# A minibinder against a cyanobacterial acetyltransferase

The target is an acetyltransferase from Cyanophyceae, annotated as a ribosomal protein N-acetylase, and the sequence here may be a single domain of it. The site takes in a helical surface, several strands and the loops nearby.

Target sequence: MLSQFPELETENLLLRQVNQSDAKAIFKHFSDKEVLRYHDLEAFTNIEQAKNIIASFYHKFHSQQMIRWGIAKKEDNVIIGTCGFHNWVQKSFQAEIGYELSQAYWRKGIMTEALTAMIKFGFKKMELNRITATVMLENIASMKLLENNGFVEEGVLREHGFWKGGFHDLKIFALLKKEALQYLKE

Starting binder, 70 residues: MAIFLSEPMDIDLEELREAARENGDFSEEEIEEMVRVAERVANRGYSSLTPEEKRIYDRALSVYFAYVNR

Modelled complex:
């Protein structure tokens, strides 16, 4: 579908492809247990894990399975988080989002800025009709972020996840294209 | 902070075997152990692995992605 990785620019951010030159930033980001508290990924303990996940992002993009942006500050081009689409079902016009941001940048409007750009791309360029997110019930901050971006709760998937030695209930949210038109008029 | 379900670790086991053979640094026994560990991740997740198996898996991923991204 896409031949080149789509870069997105916002007021303060560049959403770009993550490269091997970003390995140290990616390692710092994913080695923070608080960043991964509500995720299925265990915190990294070795920079080779960062190199592997970067290589996986490249592979999954070129096999049309996933788009994962590095969230970089325009000021210094340093990666401070990632976000993107996965579980892309093209014939059903839907995909799921994932995202995380380094602790120093929480509660500053940065993820809202990134999500706004990503959601626009999903509806306009990926031709999605439905964008979903799943979050652990304990992740109150993520649920508020999704609701503030127009996502609607659809229910609880009981014991839908298994990671870090336990089963986890997940709450599913969705945003439909017809519900997002006010975000797309620009 | 939405969940990152399953996405970067879904690798093709036959391609992994191919990649490890093309690499040339591994015995057939080592290759089959890499494949077995990768299959366990696919079925039970990374957290199901022992520390030793995690090292094997991380090395298998490095070999795999070097091959498929060539």
């Amino acid at each position: 579908m896409l031949s080149q990785f789509p870069e997105l620019e916002t007021e303060n951010l560049l959403l770009r492809q993550v490269n091997q030159s970003d390995a140290k930033a990616i390692f710092k980001h994913f080695s923070d247990k608080e960043v991964l508290r509500y995720h299925d990924l265990e915190a990294f303990t070795n920079i080779e894990q960062a190199k592997n996940i970067i290589a996986s992002f490249y592979h999954k993009f070129h096999s049309q399975q996933m788009i994962r942006w590095g969230i970089a500050k325009k000021e210094d081009n340093v990666i401070i988080g990632t976000c993107g689409f996965h579980n892309w079902v093209q014939k059903s016009f839907q995909a799921e989002i994932g995202y995380e941001l380094s602790q120093a940048y929480w509660r500053k409007g940065i993820m809202t800025e990134a999500l706004t750009a990503m959601i626009k791309f999903g509806f306009k360029k990926m031709e999605l009709n439905r964008i979903t997110a799943t979050v652990m019930l304990e992740n109150i901050a993520s649920m508020k972020l999704l609701e503030n971006n127009g996502f609607v709760e659809e229910g609880v998937l009981r014991e839908h996840g298994f990671w870090k030695g336990g089963f986890h209930d997940l709450k599913i949210f969705a945003l439909l294209k017809k519900e997002a038109l006010q975000y797309l008029k620009e | 902070m939405a969940i990152f379900l399953s996405e970067p670790m879904d690798i093709d086991l036959e391609e992994l075997r191919e990649a490890a053979r093309e690499n040339g640094d591994f015995s057939e026994e080592e290759i089959e152990e890499m494949v077995r560990v990768a299959e366990r991740v696919a079925n039970r997740g990374y957290s199901s692995l022992t520390p030793e198996e995690k090292r094997i898996y991380d090395r298998a991923l490095s070999v795999y992605f070097a091959y498929v991204n060539r």

All structures and effects on binding described here come from a prediction model, and none has been measured.

The starting binder lays its N-terminal loop across the target, past Asp40, and sets its third helix against the target helix that carries Asn52 to His59. Each round mutates the parent sequence, meaning the best design so far, and only an improvement replaces that parent.

## The N-terminal loop and the face of helix 3

Round 1 combines A2Y, F4N and P8A, and the predicted effect is positive. Binder Tyr2 rests against target Thr134, which alanine only grazed. Position 4 trades phenylalanine's contact with target Arg68 for asparagine's with His86. Ala8 gives up proline's packing on target Ile53 but keeps the backbone hydrogen bond to Ser56, and binder Ser47 gains a hydrogen bond to target Glu42. No single mutation can take the credit, and all three go forward.

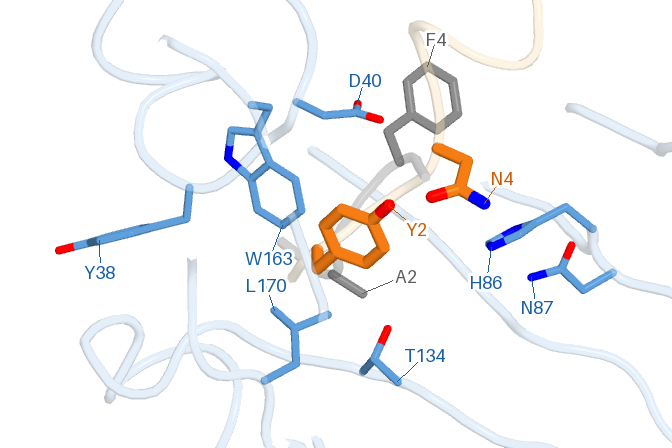
A2Y and F4N near target Asp40, His86 and Thr134, with old side chains in gray, new ones in orange and target residues in blue. Only one of the repeated predictions is pictured each time, with dashes for its possible hydrogen bonds; a bond that most other predictions lack is treated as absent in the text.

In round 2, N4D with L5A is predicted to be harmful. Where Asn4 lay against target His86, Asp4 puts a negative charge near target Asp40. Ala5 keeps leucine's contacts with target Asp40 and Leu41 but no longer reaches Phe30, and the binder's Ser47 hydrogen bond disappears. Charge repulsion and lost packing could both contribute.

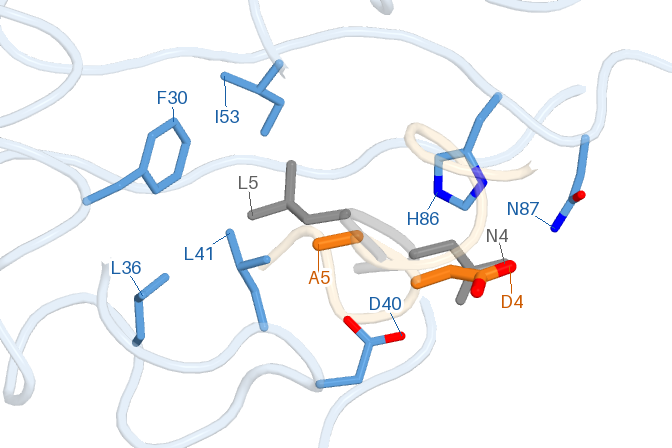
N4D and L5A with target Phe30, Asp40, Leu41 and His86.

Round 3 makes L61I in helix 3, with a negative predicted effect. Either side chain sits against target Asn52, so the local contact does not explain the result. Binder Asp58 gains a hydrogen bond to target Asn46, while Met1 and Tyr2 lose their holds on target His39 and Thr134. The β-branched isoleucine may alter how the binder settles.

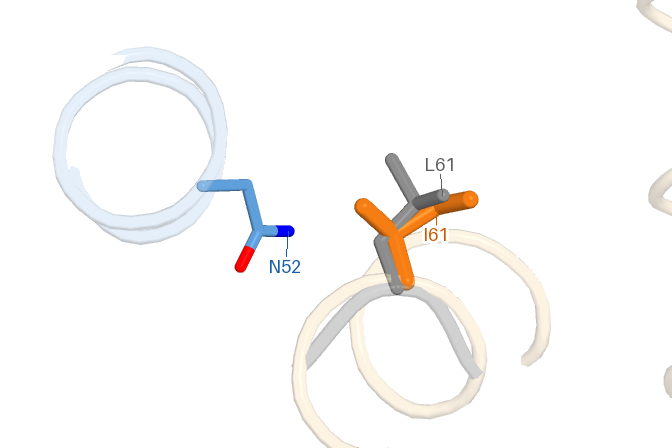
L61I beside target Asn52.

Round 4 brings together Y2W, A8L and F65D, which are predicted to be very harmful. The variant cannot be placed reliably, so there are no new contacts to read. In the parent sequence, Tyr2 meets target Thr134, Ala8 bonds to Ser56, and Phe65 covers Ala55, Ser56 and His59. Replacing that last ring with a small charged group is a plausible cause, though the other mutations may share the blame.

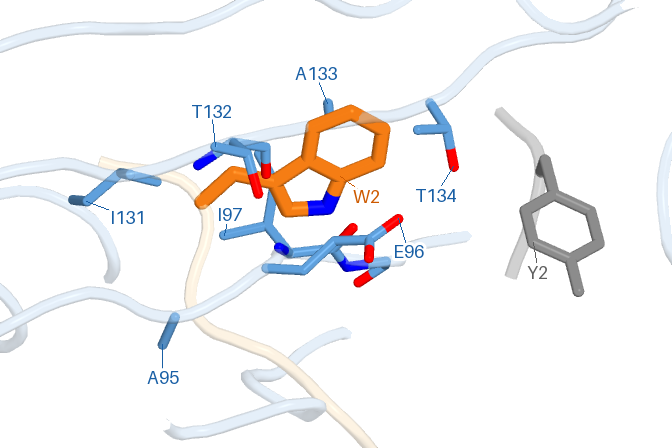
Y2W, with the variant laid onto the earlier pose, near target Glu96, Gly98 and Thr134.

## Along the N-terminal loop

Round 5 tests E7L alone, and it is predicted to be helpful. The glutamate only skimmed target Lys60 and Asn87, whereas leucine nestles among target Phe30, His39, Leu41, Ile53 and Phe57. This largely hydrophobic patch probably rewards a side chain that can be buried without stripping water from a charge.

The pose shifts too. Binder Ser6 now meets target His86, Met9 meets Ser56, and Ala8 makes a backbone hydrogen bond to Lys60, while binder residues 1, 2 and 4 lose earlier contacts. Leu7 joins the parent sequence.

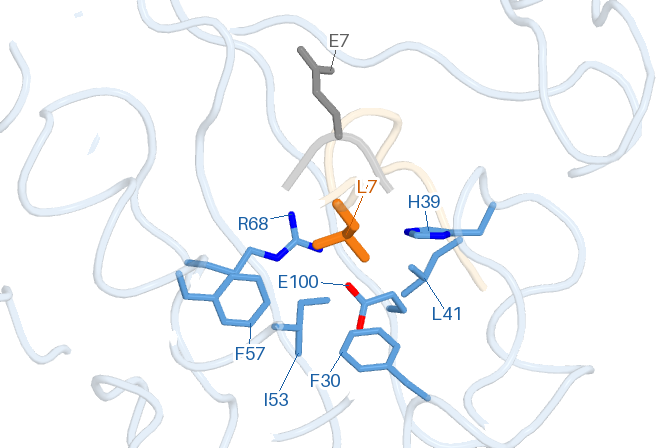
E7L, with the old binder laid onto the new pose, among target Phe30, His39, Leu41, Ile53 and Phe57.

For M1A, Y2H and L5I in round 6, the predicted effect is negative. Binder residue 1 moves from target Ala141 to Tyr99, and His2 makes only glancing contacts where tyrosine lay against target Glu100. Residue 5 leaves target Trp163 and Leu170 for Phe30, Leu41 and Glu100, while binder Leu7 loses Phe30, Leu41 and Phe57. Ile5 may be competing with Leu7 for the same patch.

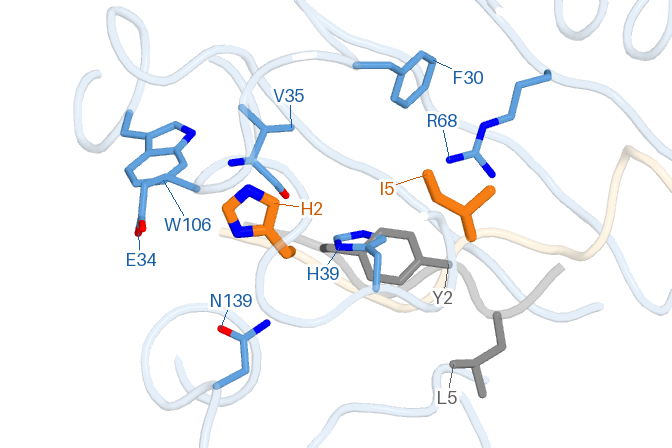
Y2H and L5I with target Phe30, His39, Arg68 and Asn139.

Round 7 introduces M1I, M9R and N69I, and the predicted effect is strongly negative. No trustworthy pose emerges. In the parent sequence, Met1 touches target Ala141, Met9 lies on Asn52, Ile53 and Ser56, and Asn69 hydrogen-bonds to the backbone of Ala55. A charge at the packed position 9 or the loss of the amide at 69 could be costly, but their effects cannot be separated.

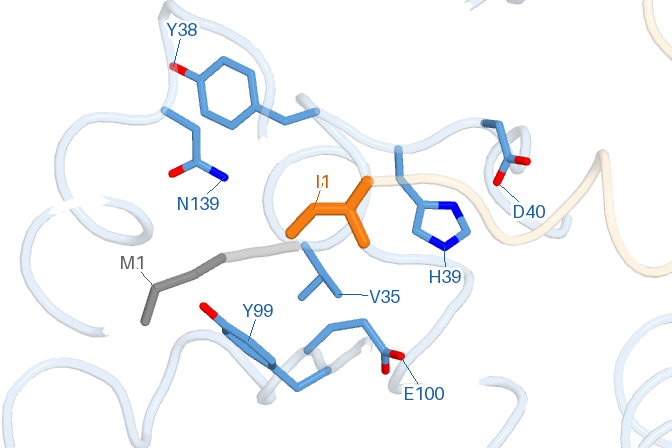
M1I, with the variant laid onto the earlier pose, near target Tyr38, His39 and Tyr99.

## Helix 3 and the loop near target Asp40

D58S, in round 8, is predicted to be very harmful. Binder Asp58 makes a backbone hydrogen bond with target Asn52, but serine only brushes Glu48 and Asn52. The binder's loop also adjusts, gaining contacts with target His39 and Asp40 as Leu7 loses Leu41. Aspartate may help hold helix 3 in a position on which the rest of the interface depends.

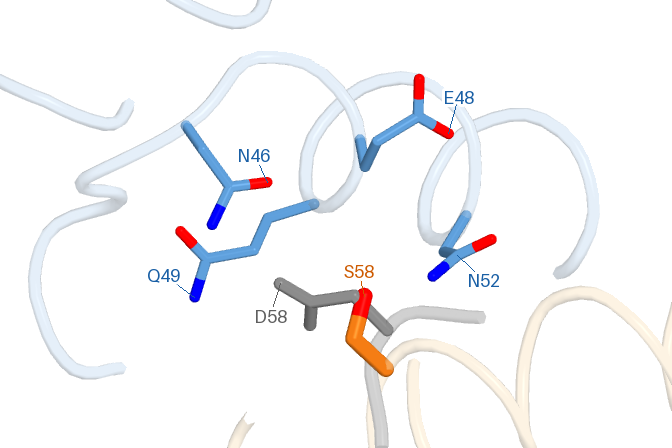
D58S with target Asn46, Glu48, Gln49 and Asn52.

Round 9 pairs L5N with A8D and is predicted to be harmless, with no real gain, so the parent sequence stays. In a shifted pose, Asn5 gives up leucine's packing on target Trp163 and Leu170 and finds no stable partner. Asp8 keeps the backbone hydrogen bond to target Lys60. The leucine's packing seems dispensable, unless Asp8 compensates for it.

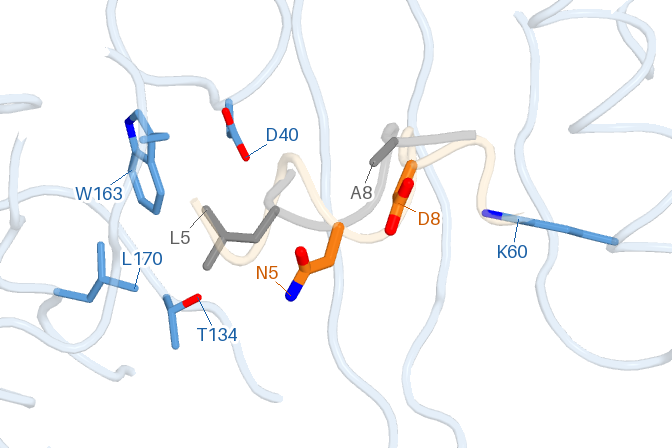
L5N and A8D with target Asp40, Lys60, Trp163 and Leu170.

Round 10 makes Y64L, and the predicted effect is negative. Tyrosine only just reaches target His59, and leucine has no lasting contact. Binder Leu7 and Tyr46 actually gain contacts, with target Arg68 and Glu42, so the interface offers no clear explanation.

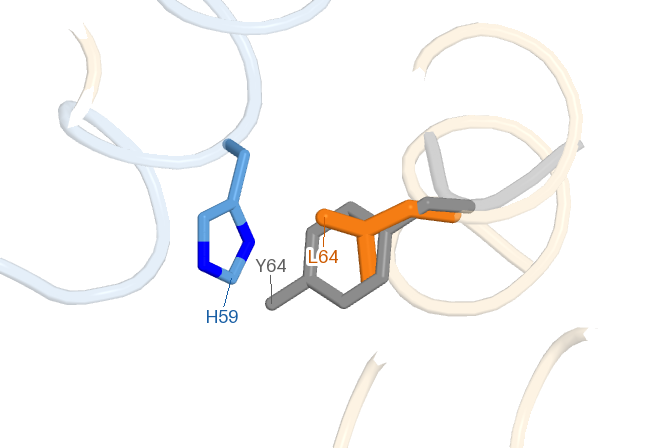
Y64L beside target His59.

In round 11, L5R, L7G and N69S are together predicted to be harmful. Arg5 keeps target Trp163, loses Leu170, and adds a salt bridge to Asp40 and a backbone hydrogen bond to His86. Gly7 also bonds to target Asp40 through the backbone, but has no side chain for the hydrophobic patch. Ser69 loses asparagine's hydrogen bond to target Ala55, and binder Tyr46 loses its bond to Gln49. These losses probably outweigh the new polar contacts.

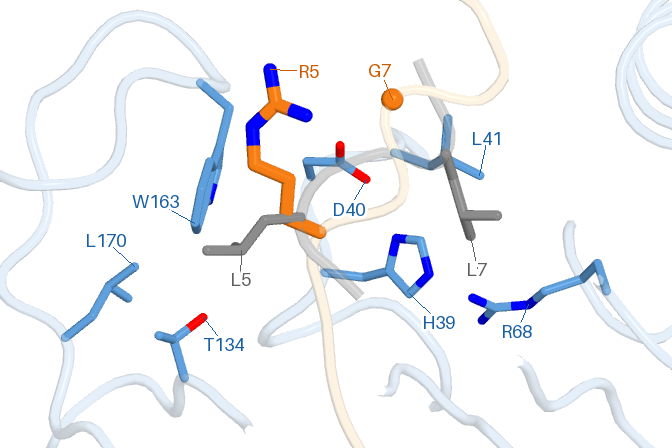
L5R and L7G with target His39, Asp40, Leu41 and Trp163.

Round 12 combines I3K with L5N, and the predicted effect is positive. The pose shifts, and position 3 exchanges packing on target Val135 for a backbone hydrogen bond to Asn87. Asn5 leaves target Trp163 and Leu170 to lie against Asp40 and hydrogen-bond to its backbone, a job that suits an amide. Binder Tyr2 now rests on target Asn87 and His160 and hydrogen-bonds to Glu96.

Since L5N brought no gain alongside A8D, the benefit may come from Lys3 or from the pair acting together. Both enter the parent sequence.

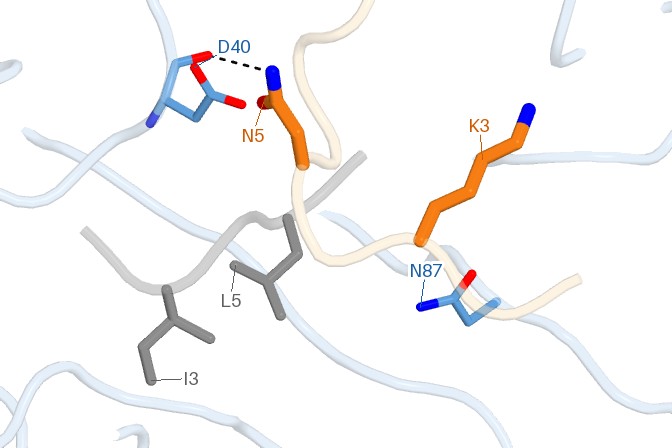
I3K and L5N, with the old binder laid onto the new pose, beside target Asp40 and Asn87.

## Where the two helices meet

Y2A, A8L and D58P make up round 13 and are predicted to be harmful. Ala2 loses tyrosine's contacts with target Glu96 and His160 and scarcely reaches Asn87. Leu8 keeps the backbone bond to target Lys60, and Pro58 keeps the one to Asn52 while adding contact with Glu48. The missing ring is the most visible loss, although proline may also strain the helix.

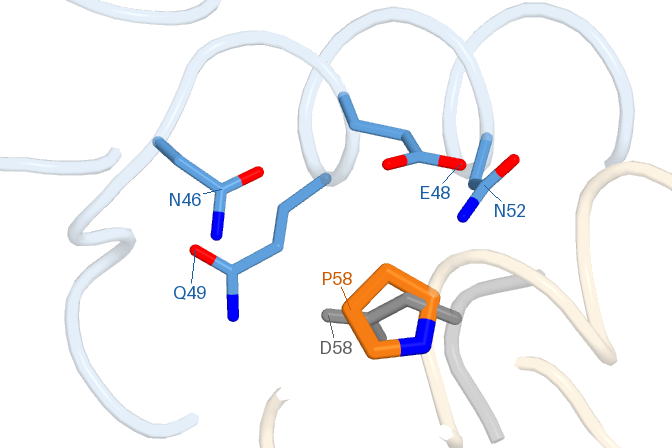
D58P with target Asn46, Glu48, Gln49 and Asn52.

Round 14 tests N69F, with a strongly negative predicted effect. Phenylalanine lies against target Ala55, Tyr58 and His59, the same neighbours asparagine had, but cannot hydrogen-bond to the Ala55 backbone. A new bond from binder Ser62 to target Asn52 does not rescue the design. This position appears to need its polar contact more than extra bulk.

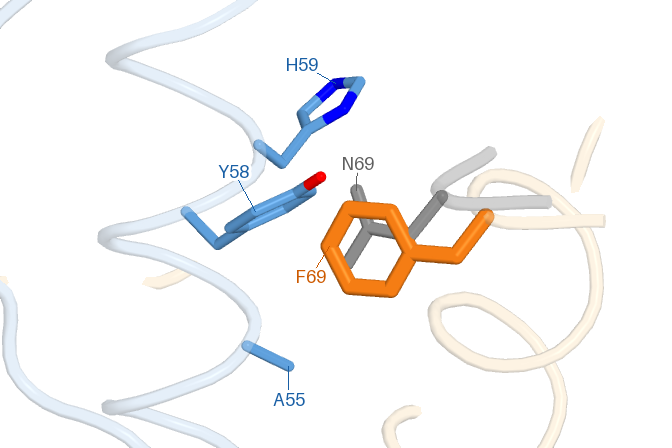
N69F with target Ala55, Tyr58 and His59.

In round 15, K54M is predicted to be harmless, though no improvement, and the parent sequence keeps its lysine. The salt bridge with target Glu42 disappears, and methionine finds no consistent contact in its place. That ion pair probably contributes little, as is common where water competes for both charges.

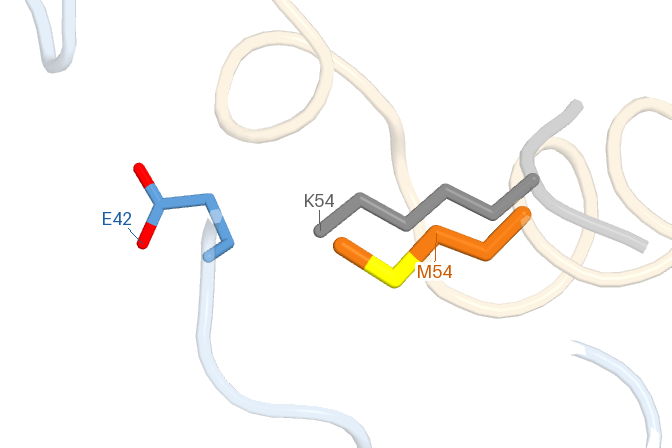
K54M beside target Glu42.

Round 16 makes F65I, which is predicted to be very harmful. Phenylalanine spans target Ala55, Ser56 and His59, whereas isoleucine touches Asn52, Ala55 and Ser56. Binder Met9 moves from target Asn52 to His59, and Tyr2 and Lys3 lose their hydrogen bonds to Glu96 and Asn87. The broad ring may therefore steady the loop's placement as well as covering the target helix.

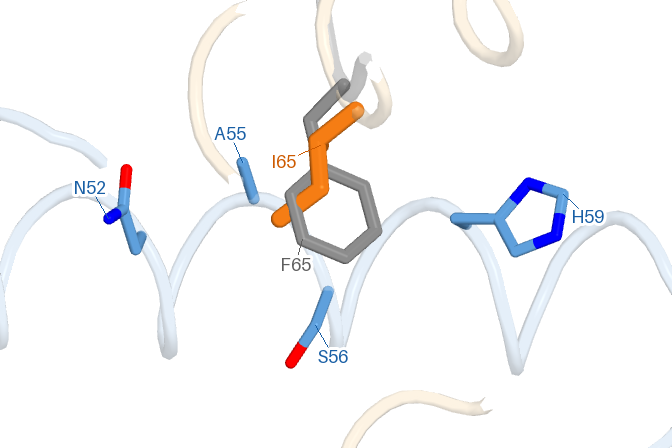
F65I with target Asn52, Ala55, Ser56 and His59.

## The whole interface

The best design is the one from round 12, carrying A2Y, I3K, F4N, L5N, E7L and P8A. It is predicted to be far better than the starting binder, and its interface is modelled with confidence.

Final sequence: MYKNNSLAMDIDLEELREAARENGDFSEEEIEEMVRVAERVANRGYSSLTPEEKRIYDRALSVYFAYVNR

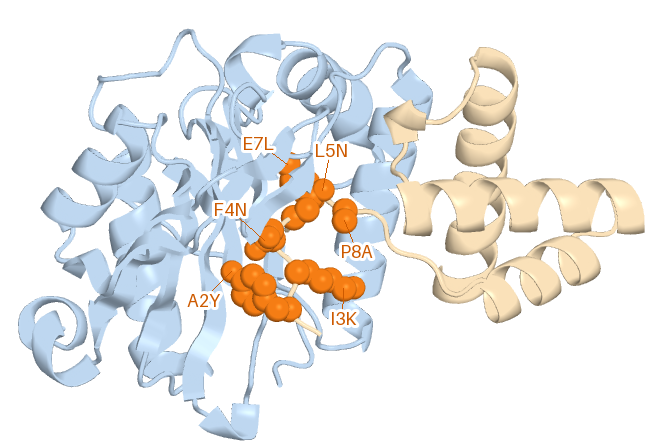
The whole final complex, with the target in pale blue, the binder in pale orange and side chains that differ from the start as orange spheres.

In the binder's loop, the predictions favor a hydrophobic anchor with polar contacts around it. Leucine at position 7, against target Phe30, Leu41, Ile53 and Phe57, is the one gain traced to a single mutation. The others come as groups: Tyr2 offers a ring and a hydrogen bond near target Glu96, Lys3 makes a backbone bond to Asn87, and Asn4 and Asn5 bond to His160 and Asp40. The unchanged Ser6 and Met9 hold target Arg68 and the surface around Ile53.

In helix 3, the predictions favor the original residues: aspartate at 58 and leucine at 61 against target Asn52, phenylalanine at 65 reaching His59, and asparagine at 69 bonding to the Ala55 backbone. Tyrosine is preferred to leucine at 64 for unclear reasons, while the salt bridge from Lys54 looks optional.

The predictions argue most clearly against serine at 58, isoleucine at 65 and phenylalanine at 69. Less certainly, because these mutations came in groups, they also disfavor trimming the side chains at 2 and 7, putting a charge at 9 or 65, and placing an acid at position 4 beside target Asp40.